# Mutating a nanobody against an Archangium chitin-binding type-2 domain-containing protein

The surface this nanobody covers is built mainly from β-strands, where tyrosine and tryptophan side chains lie near an acidic stretch and arginines on neighbouring loops. It belongs to a chitin-binding type-2 domain-containing protein from Archangium, and the sequence used may be a single domain of it.

Target: MPSALSRLLCAGVLVSLGGPGCVRSDDCDYRYRCVGGSQYEWCNVGSDFEIHRTLLECKAPNSACIQEDEDSVQCVLAPATVCDASFVDRCEGTWRVYCNERLGWVQAVDCVTLGRTGCLVDAALGKAVCD

Starting nanobody: QVKLQESGGGLVQPGGSLRLSCASSVPVSSLGFMGWYRQAPGKQRELVAGISSDGKTYYADSVKGRFTISRDDAKNTVFLQMNSLTTEDTAVYYCNADFIGPTGARAYWGQGTQVTVSS

Here is the predicted structure of the unmutated complex.
């Protein structure tokens, strides 16, 4: 088990053996990171206060992983579909398939999981909304 | 979007106590692991105490026996009771929460509250 003194020496004194690159046991330089098309890694501090890297899955239909920043990933409709001016929202059963304009990608959400009864297309706006 | 707001920091003498609060804009029962981190000047941010969704608590060795984390679901708040404070506890304290859901996963951080222990 590295001691506090060992970590200080490793981080500062002997070098540049890879720069400031000694990783303390409590360091995560990301919280969530995409690691495959549909998978992401959660860097967390477990009950032993050691870093654990847990592999998690973006679940269908949002099974494509997109990195947003070092603290977040998004799971988007697979195959990953960019929103452009021609994208038209739709309902597939109770599911709303829509452009997430902040991300620039298409996502799907089940309106029933959000406590609504279904999905409707608002023809005036060209948007799918939960009812 | 989850918002976390810390309060309860301040100046205290060695041996004193403070209680930090982290109010959440959503039910804390809907969040995963929640924790308190601290960062002293020139140091890396470190986990101090955590509480899992099932209520299990975790403490860094440096605070065991002195700090207690707790959760009040009715108030949507997580607390950190800090007793027997020393100058080594001086830092900005941040509340943190994980959320893992069907459209992604994200960590949320509060803005921080300053704790200063000095005579």
């Amino acid at each position: 088990m590295p001691s506090a003194l060992s970590r200080l020496l490793c981080a500062g004194v002997l070098v540049s053996l890879g720069g400031p690159g000694c990783v303390r046991s409590d360091d995560c330089d990301y919280r969530y990171r995409c690691v495959g098309g549909s998978q992401y890694e959660w860097c967390n501090v477990g009950s032993d206060f050691e870093i654990h890297r847990t592999l998690l899955e973006c679940k269908a239909p949002n099974s494509a992983c997109i990195q947003e920043d070092e603290d977040s990933v998004q799971c988007v409709l697979a195959p990953a579909t960019v929103c452009d001016a021609s994208f038209v929202d739709r309902c597939e059963g109770t599911w709303r398939v829509y452009c997430n304009e902040r991300l620039g990608w298409v996502q799907a959400v089940d309106c029933v999981t959000l406590g609504r009864t279904g999905c409707l297309v608002d023809a005036a706006l060209g948007k799918a909304v939960c009812d | 979007q989850v918002k976390l707001q810390e309060s309860g920091g301040g100046l205290v003498q060695p041996g004193g106590s403070l209680r930090l609060s982290c109010a959440s804009s959503v039910p804390v029962s809907s969040l995963g692991f929640m924790g308190w981190y601290r960062q002293a000047p020139g140091k890396q941010r470190e986990l101090v105490a955590g509480i899992s969704s099932d209520g299990k608590t975790y403490y860094a060795d440096s605070v065991k026996g002195r700090f207690t984390i707790s959760r009040d679901d009715a108030k949507n708040t997580v607390f950190l009771q800090m007793n027997s404070l020393t100058t080594e506890d001086t830092a900005v304290y941040y509340c943190n929460a994980d959320f893992i859901g069907p459209t992604g996963a994200r960590a949320y951080w509060g803005q921080g509250t300053q704790v200063t222990v000095s005579s």

Every complex described here is a computer model, and every binding outcome is a prediction drawn from such models, not a measurement. Residues are numbered sequentially along each chain, without an antibody numbering scheme. Each mutant is made from, and compared with, the parent sequence, meaning the best design so far.

## Gly104Pro

Gly104, in the binder's CDR3 loop, only grazes target Val73, Gln74 and Cys75. Proline here brings a large predicted loss, and the mutant cannot be placed reliably on the target. The flanking binder residues make backbone hydrogen bonds to this strand, and proline's rigid ring probably disrupts the shape that pairing requires.

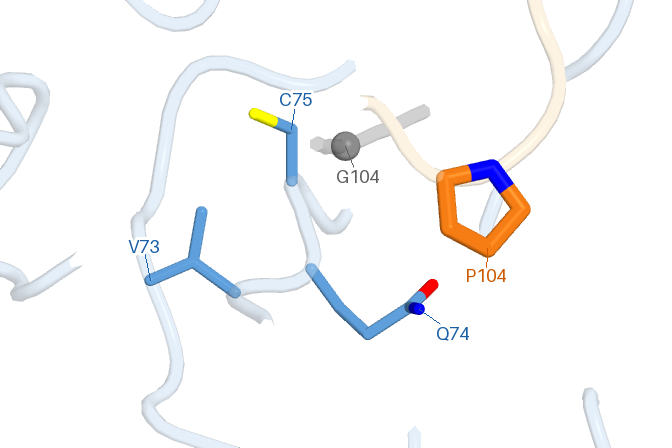
Gly104Pro overlaid on the parent's pose beside target Val73, Gln74 and Cys75, with the old residue gray, the new one orange and target residues blue. Each close-up shows one of several predicted models, with close polar atoms joined by dashes; the description keeps to bonds found in a majority of the models.

## Asn96Gln

Asn96, at the base of CDR3, hydrogen-bonds to target Arg31. With glutamine, predicted binding is stronger. The hydrogen bond remains, and the extra methylene may let the amide reach the arginine more comfortably. Gln96 enters the parent sequence.

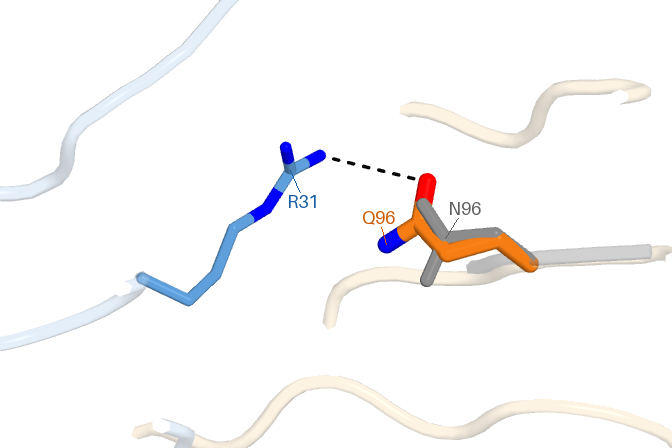
Asn96Gln with target Arg31.

## Asp98Asn

Asp98 in CDR3 forms a salt bridge with target Arg31, hydrogen-bonds to Tyr32 and rests against Trp42. The asparagine mutant scores far below the parent sequence. No dependable binding geometry emerges. Asparagine is nearly the same size but neutral, which points to the negative charge as the important feature.

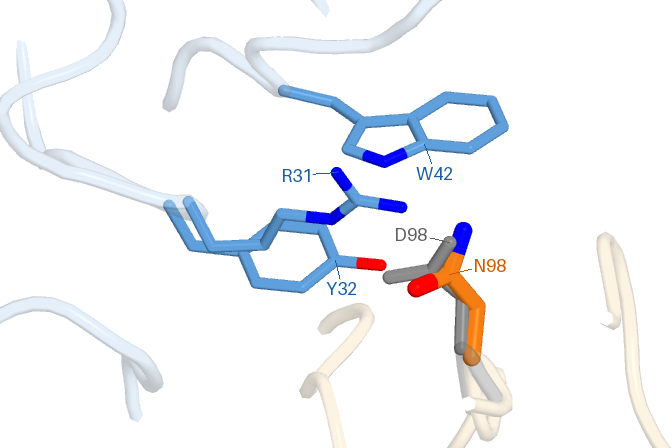
Asp98Asn overlaid on the parent's pose, with target Arg31, Tyr32 and Trp42.

## Asp98Tyr

Tyrosine now replaces the same aspartate, the partner of target Arg31, Tyr32 and Trp42. Predicted binding is much weaker, and the model settles on no convincing complex. An aromatic ring might seem suited to aromatic neighbours, but it gives up the salt bridge and probably crowds the site.

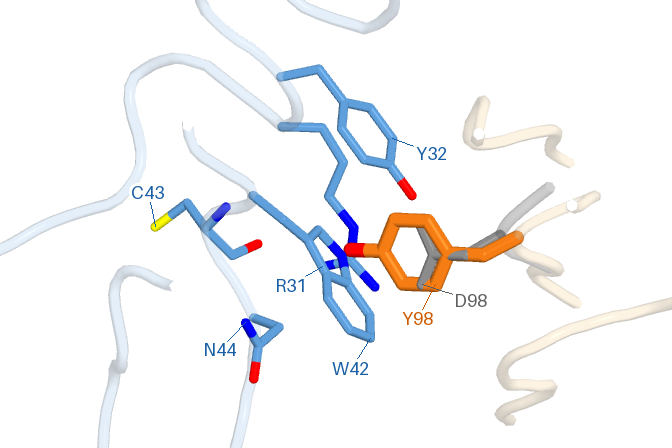
Asp98Tyr overlaid on the parent's pose, with target Arg31, Tyr32, Trp42 and Asn44.

## Tyr58His

Tyr58 in CDR2 lies against target Gly46 and Ser47. Histidine leaves predicted binding about the same. The smaller ring just brushes Ser47, and binder Leu47 loses its contact with target Val45, so this packing appears to contribute little. The parent sequence keeps tyrosine.

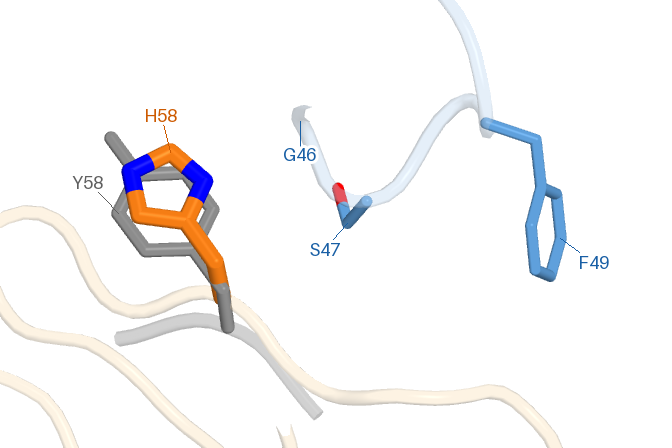
Tyr58His with target Gly46, Ser47 and Phe49.

## Tyr59Trp

Tyr59, also in CDR2, makes only glancing contact with target Phe49. The tryptophan mutant scores level with the parent sequence and is not kept. Its larger ring meets Phe49 just as lightly, so the added bulk seems to find nothing to bury against.

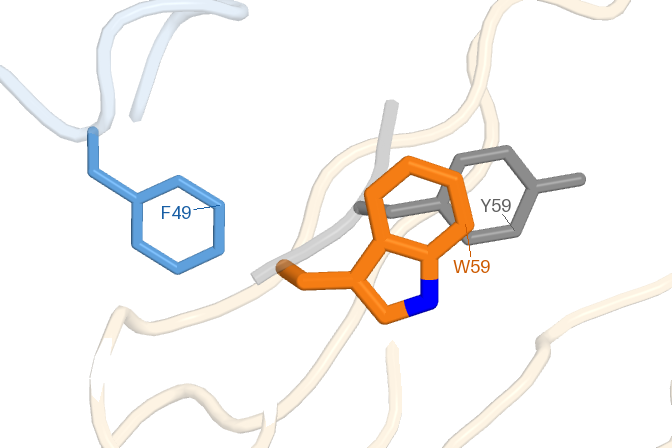
Tyr59Trp with target Phe49.

## Gln96Ser

The binder's Gln96, hydrogen-bonded to target Arg31, is shortened to serine. The result is a predicted loss. Serine still bonds to Arg31, while binder Asp98 trades its packing on target Trp42 for a hydrogen bond and settles against Tyr32. Asparagine, glutamine and serine all make the Arg31 bond, so its presence cannot explain their differences; glutamine's greater reach may give better geometry.

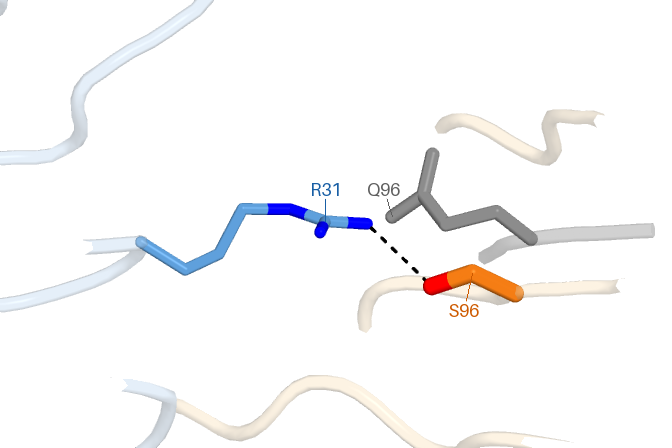
Gln96Ser with target Arg31.

## Lys56Tyr

Lys56 in CDR2 barely reaches target Ser47. Exchanging it for tyrosine makes no appreciable difference to predicted binding. The tyrosine has no lasting contact with the target, consistent with a position outside the working interface, and lysine stays.

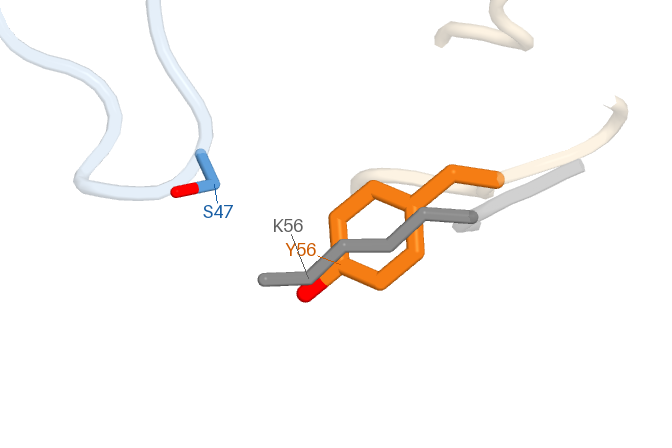
Lys56Tyr with target Ser47.

## Arg106Asn

Arg106 in CDR3 forms salt bridges with target Glu68 and Asp69, and both hydrogen-bonds to and lies against Ser72, although target Arg102 brings a like charge close by. Asparagine causes a large predicted loss, leaving no trustworthy model of the complex. A short, neutral side chain presumably cannot engage the acidic pair, a cost that outweighs any relief from repulsion.

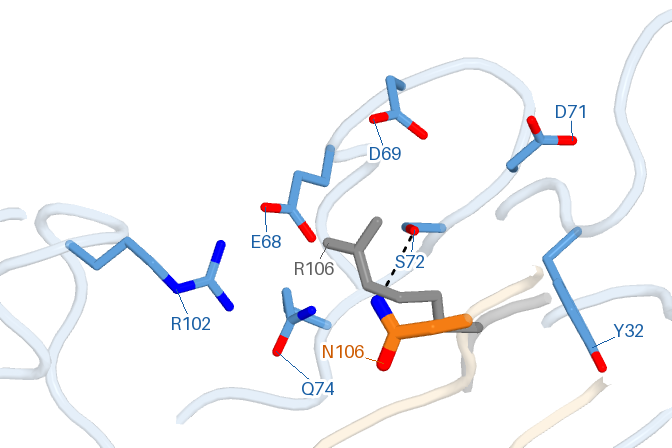
Arg106Asn with target Glu68, Asp69, Ser72 and Arg102.

## Ala107Asp

Ala107 in CDR3 sits against target Arg31 and Asp71 and shares a backbone hydrogen bond with Asp71. With aspartate, predicted binding is far weaker. The binder's placement becomes uncertain. Although a carboxylate could in principle pair with Arg31, repulsion from Asp71 probably dominates.

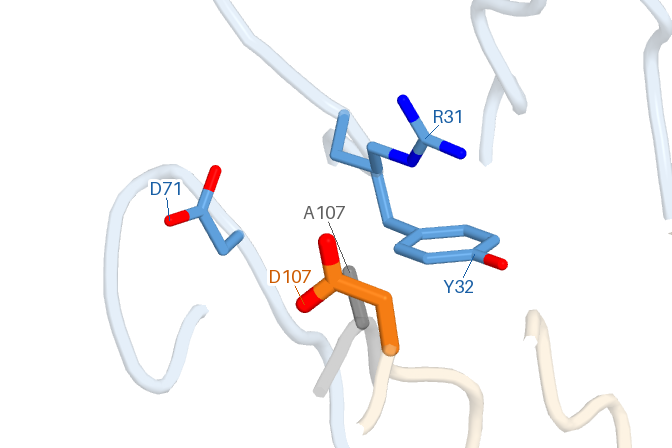
Ala107Asp with target Arg31, Tyr32 and Asp71.

## Thr103Val

Thr103 in CDR3 pairs backbone to backbone with target Cys75, and meets Gln107 through packing and a hydrogen bond involving the main chain. The valine mutant scores about the same as the parent sequence, which keeps threonine. Valine preserves the Cys75 bond and the packing but loses the Gln107 hydrogen bond, which therefore seems dispensable. Elsewhere, binder Asp98 gains contact with target Tyr32, and binder Leu47 leaves target Phe49.

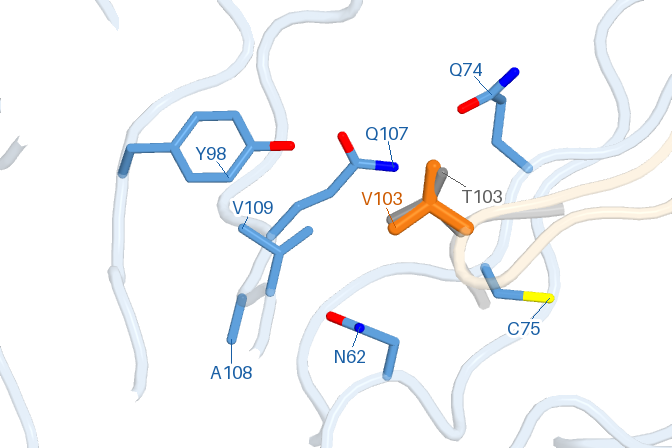
Thr103Val with target residues including Cys75, Gln107, Ala108 and Val109.

## Gly32Ala

The binder's Gly32, in CDR1, has no consistent contact with the target. Alanine gives a predicted gain. Its methyl group packs against target Trp42, while binder Asp98 adds a hydrogen bond to Trp42 and packing on target Tyr32, and binder Ile100 reaches target Leu56. The methyl probably fills a small gap beside the indole ring and may also steady the loop. Ala32 is carried forward.

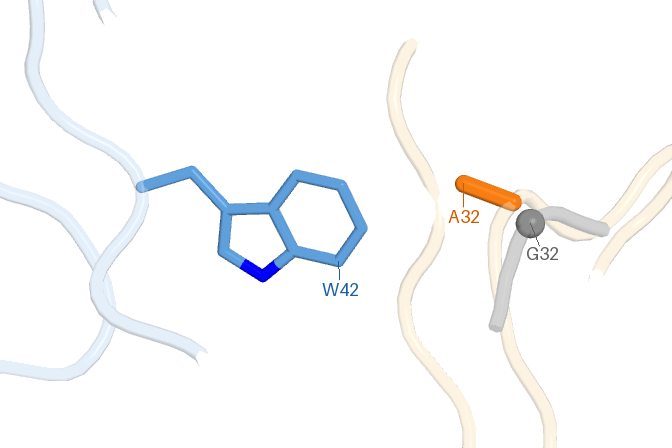
Gly32Ala with target Trp42.

## Ala107Arg

The binder's Ala107, lying against target Arg31 and Asp71, is now changed to arginine. This mutant scores above the parent sequence and replaces it. Arginine retains the packing and the backbone bond, and adds a salt bridge to Asp71 despite approaching the like charge of Arg31. Taken with the aspartate mutant, this suggests that Asp71 sets the charge preference here.

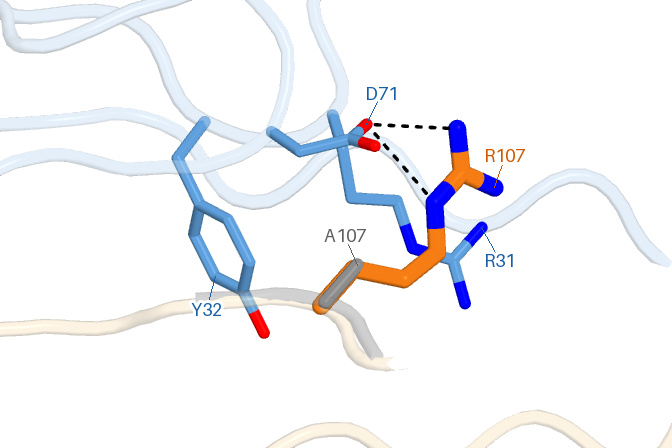
Ala107Arg with target Arg31, Tyr32 and Asp71.

## Ala105Asn

Ala105 in CDR3 nestles against target Tyr32 and Tyr40, with its backbone hydrogen-bonded to that of Val73. A large predicted loss follows the change to asparagine, and no reliable bound arrangement is found. The space between the rings likely suits a methyl group but not a larger, polar amide.

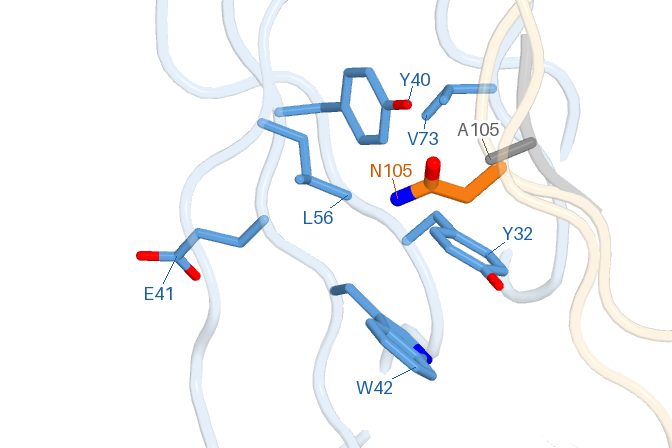
Ala105Asn overlaid on the parent's pose, with target Tyr32, Tyr40, Trp42 and Val73.

## Thr103Trp

Tryptophan replaces the binder's Thr103, which contacts target Cys75 and Gln107. Predicted binding is essentially unchanged, so threonine remains. Tryptophan keeps the Cys75 backbone bond and exchanges the Gln107 contacts for packing on target Val109 and a hydrogen bond to the backbone of Ala108. Threonine, valine and tryptophan fare alike, suggesting that the main chain does the work.

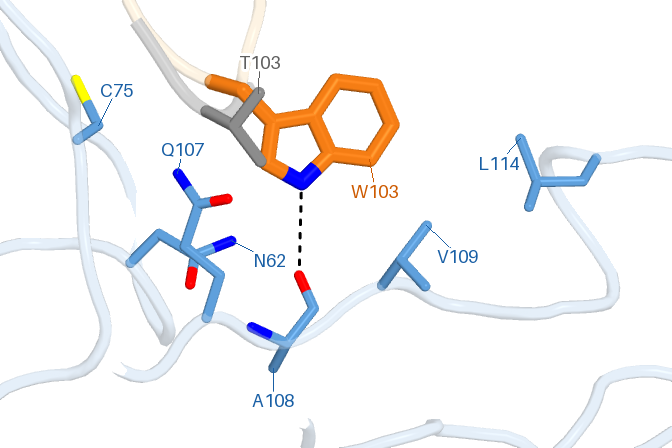
Thr103Trp with target Cys75, Gln107, Ala108 and Val109.

## Asp98Tyr with Ala32 and Arg107 present

In the current parent sequence, Asp98 bridges to target Arg31, hydrogen-bonds to Tyr32 and Trp42, and packs on Trp42. The tyrosine mutant scores far below it, again without a credible complex. The mutations acquired since the earlier test apparently cannot compensate for losing this carboxylate.

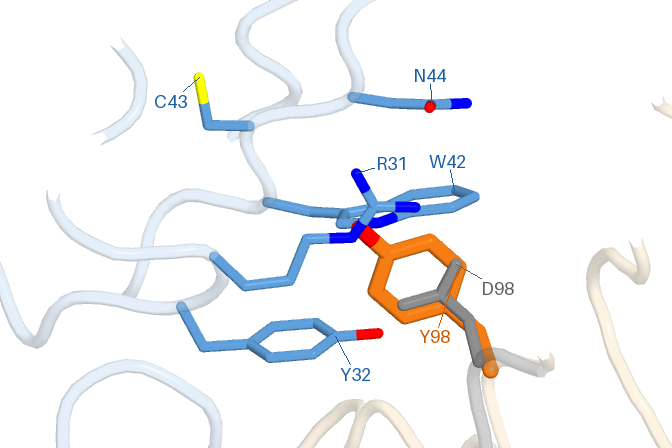
Asp98Tyr overlaid on the updated parent's pose, with target Arg31, Tyr32, Trp42 and Asn44.

## Pro102Asp

Pro102 in CDR3 only skims target Asn62 and Cys75. Aspartate brings neither a predicted gain nor a loss, and is not adopted. It touches the same residues just as faintly, while binder Thr103 loses its contacts with target Gln107. This position probably faces mostly solvent.

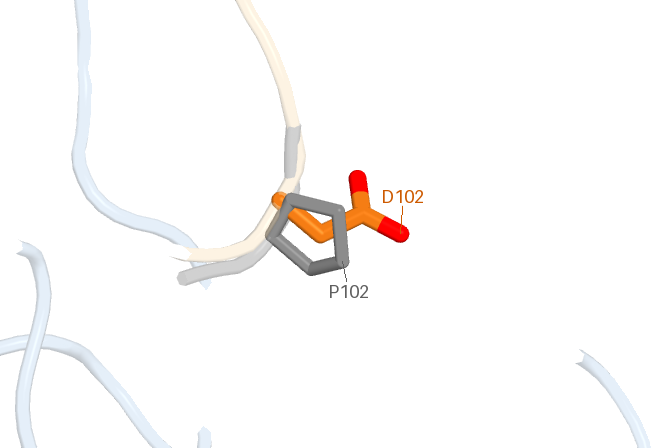
Pro102Asp, with no target residue near enough to be drawn.

## Gly32Ala + Asn96Gln + Ala107Arg

The best design overall combines these mutations, each of which gave a predicted gain when added singly. Its predicted binding is much stronger than that of the starting nanobody, and its interface is modelled with confidence.

Final nanobody: QVKLQESGGGLVQPGGSLRLSCASSVPVSSLAFMGWYRQAPGKQRELVAGISSDGKTYYADSVKGRFTISRDDAKNTVFLQMNSLTTEDTAVYYCQADFIGPTGARRYWGQGTQVTVSS

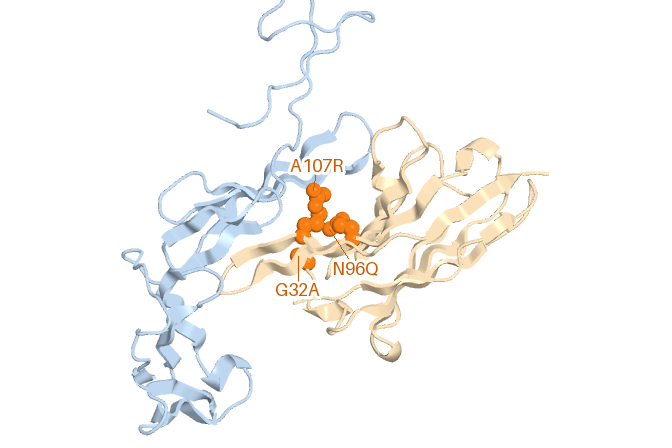
The final complex, with the target pale blue, the binder pale orange and the side chains that differ from the start shown as orange spheres.

## What this target wants from a binder

The predictions favor an interface carried by CDR3, with charges matched to their partners. Target Arg31 calls for aspartate at binder position 98, supported by hydrogen bonds from Gln96 and framework Tyr37. The target's acidic stretch calls for arginine at binder position 106, facing Glu68 and Asp69, and at 107, facing Asp71. Both arginines are favored despite nearby positive charges.

Against the target's aromatic patch, the models favor nonpolar packing: binder Ala105 on target Tyr32 and Tyr40, and binder Ala32 on target Trp42. Binder Phe33 and Ile100 also cover this patch, though neither was mutated. Backbone hydrogen bonds from binder positions 103, 105 and 107 to target Cys75, Val73 and Asp71 align the loop, with glycine preferred to proline at 104.

The changes to avoid, on these predictions, are removing the charge at binder position 98 or 106, placing an acid at 107, introducing a larger polar group at 105, putting proline at 104 and shortening Gln96. The mutations tried at binder positions 56, 58, 59, 102 and 103 are tolerated but offer no predicted advantage.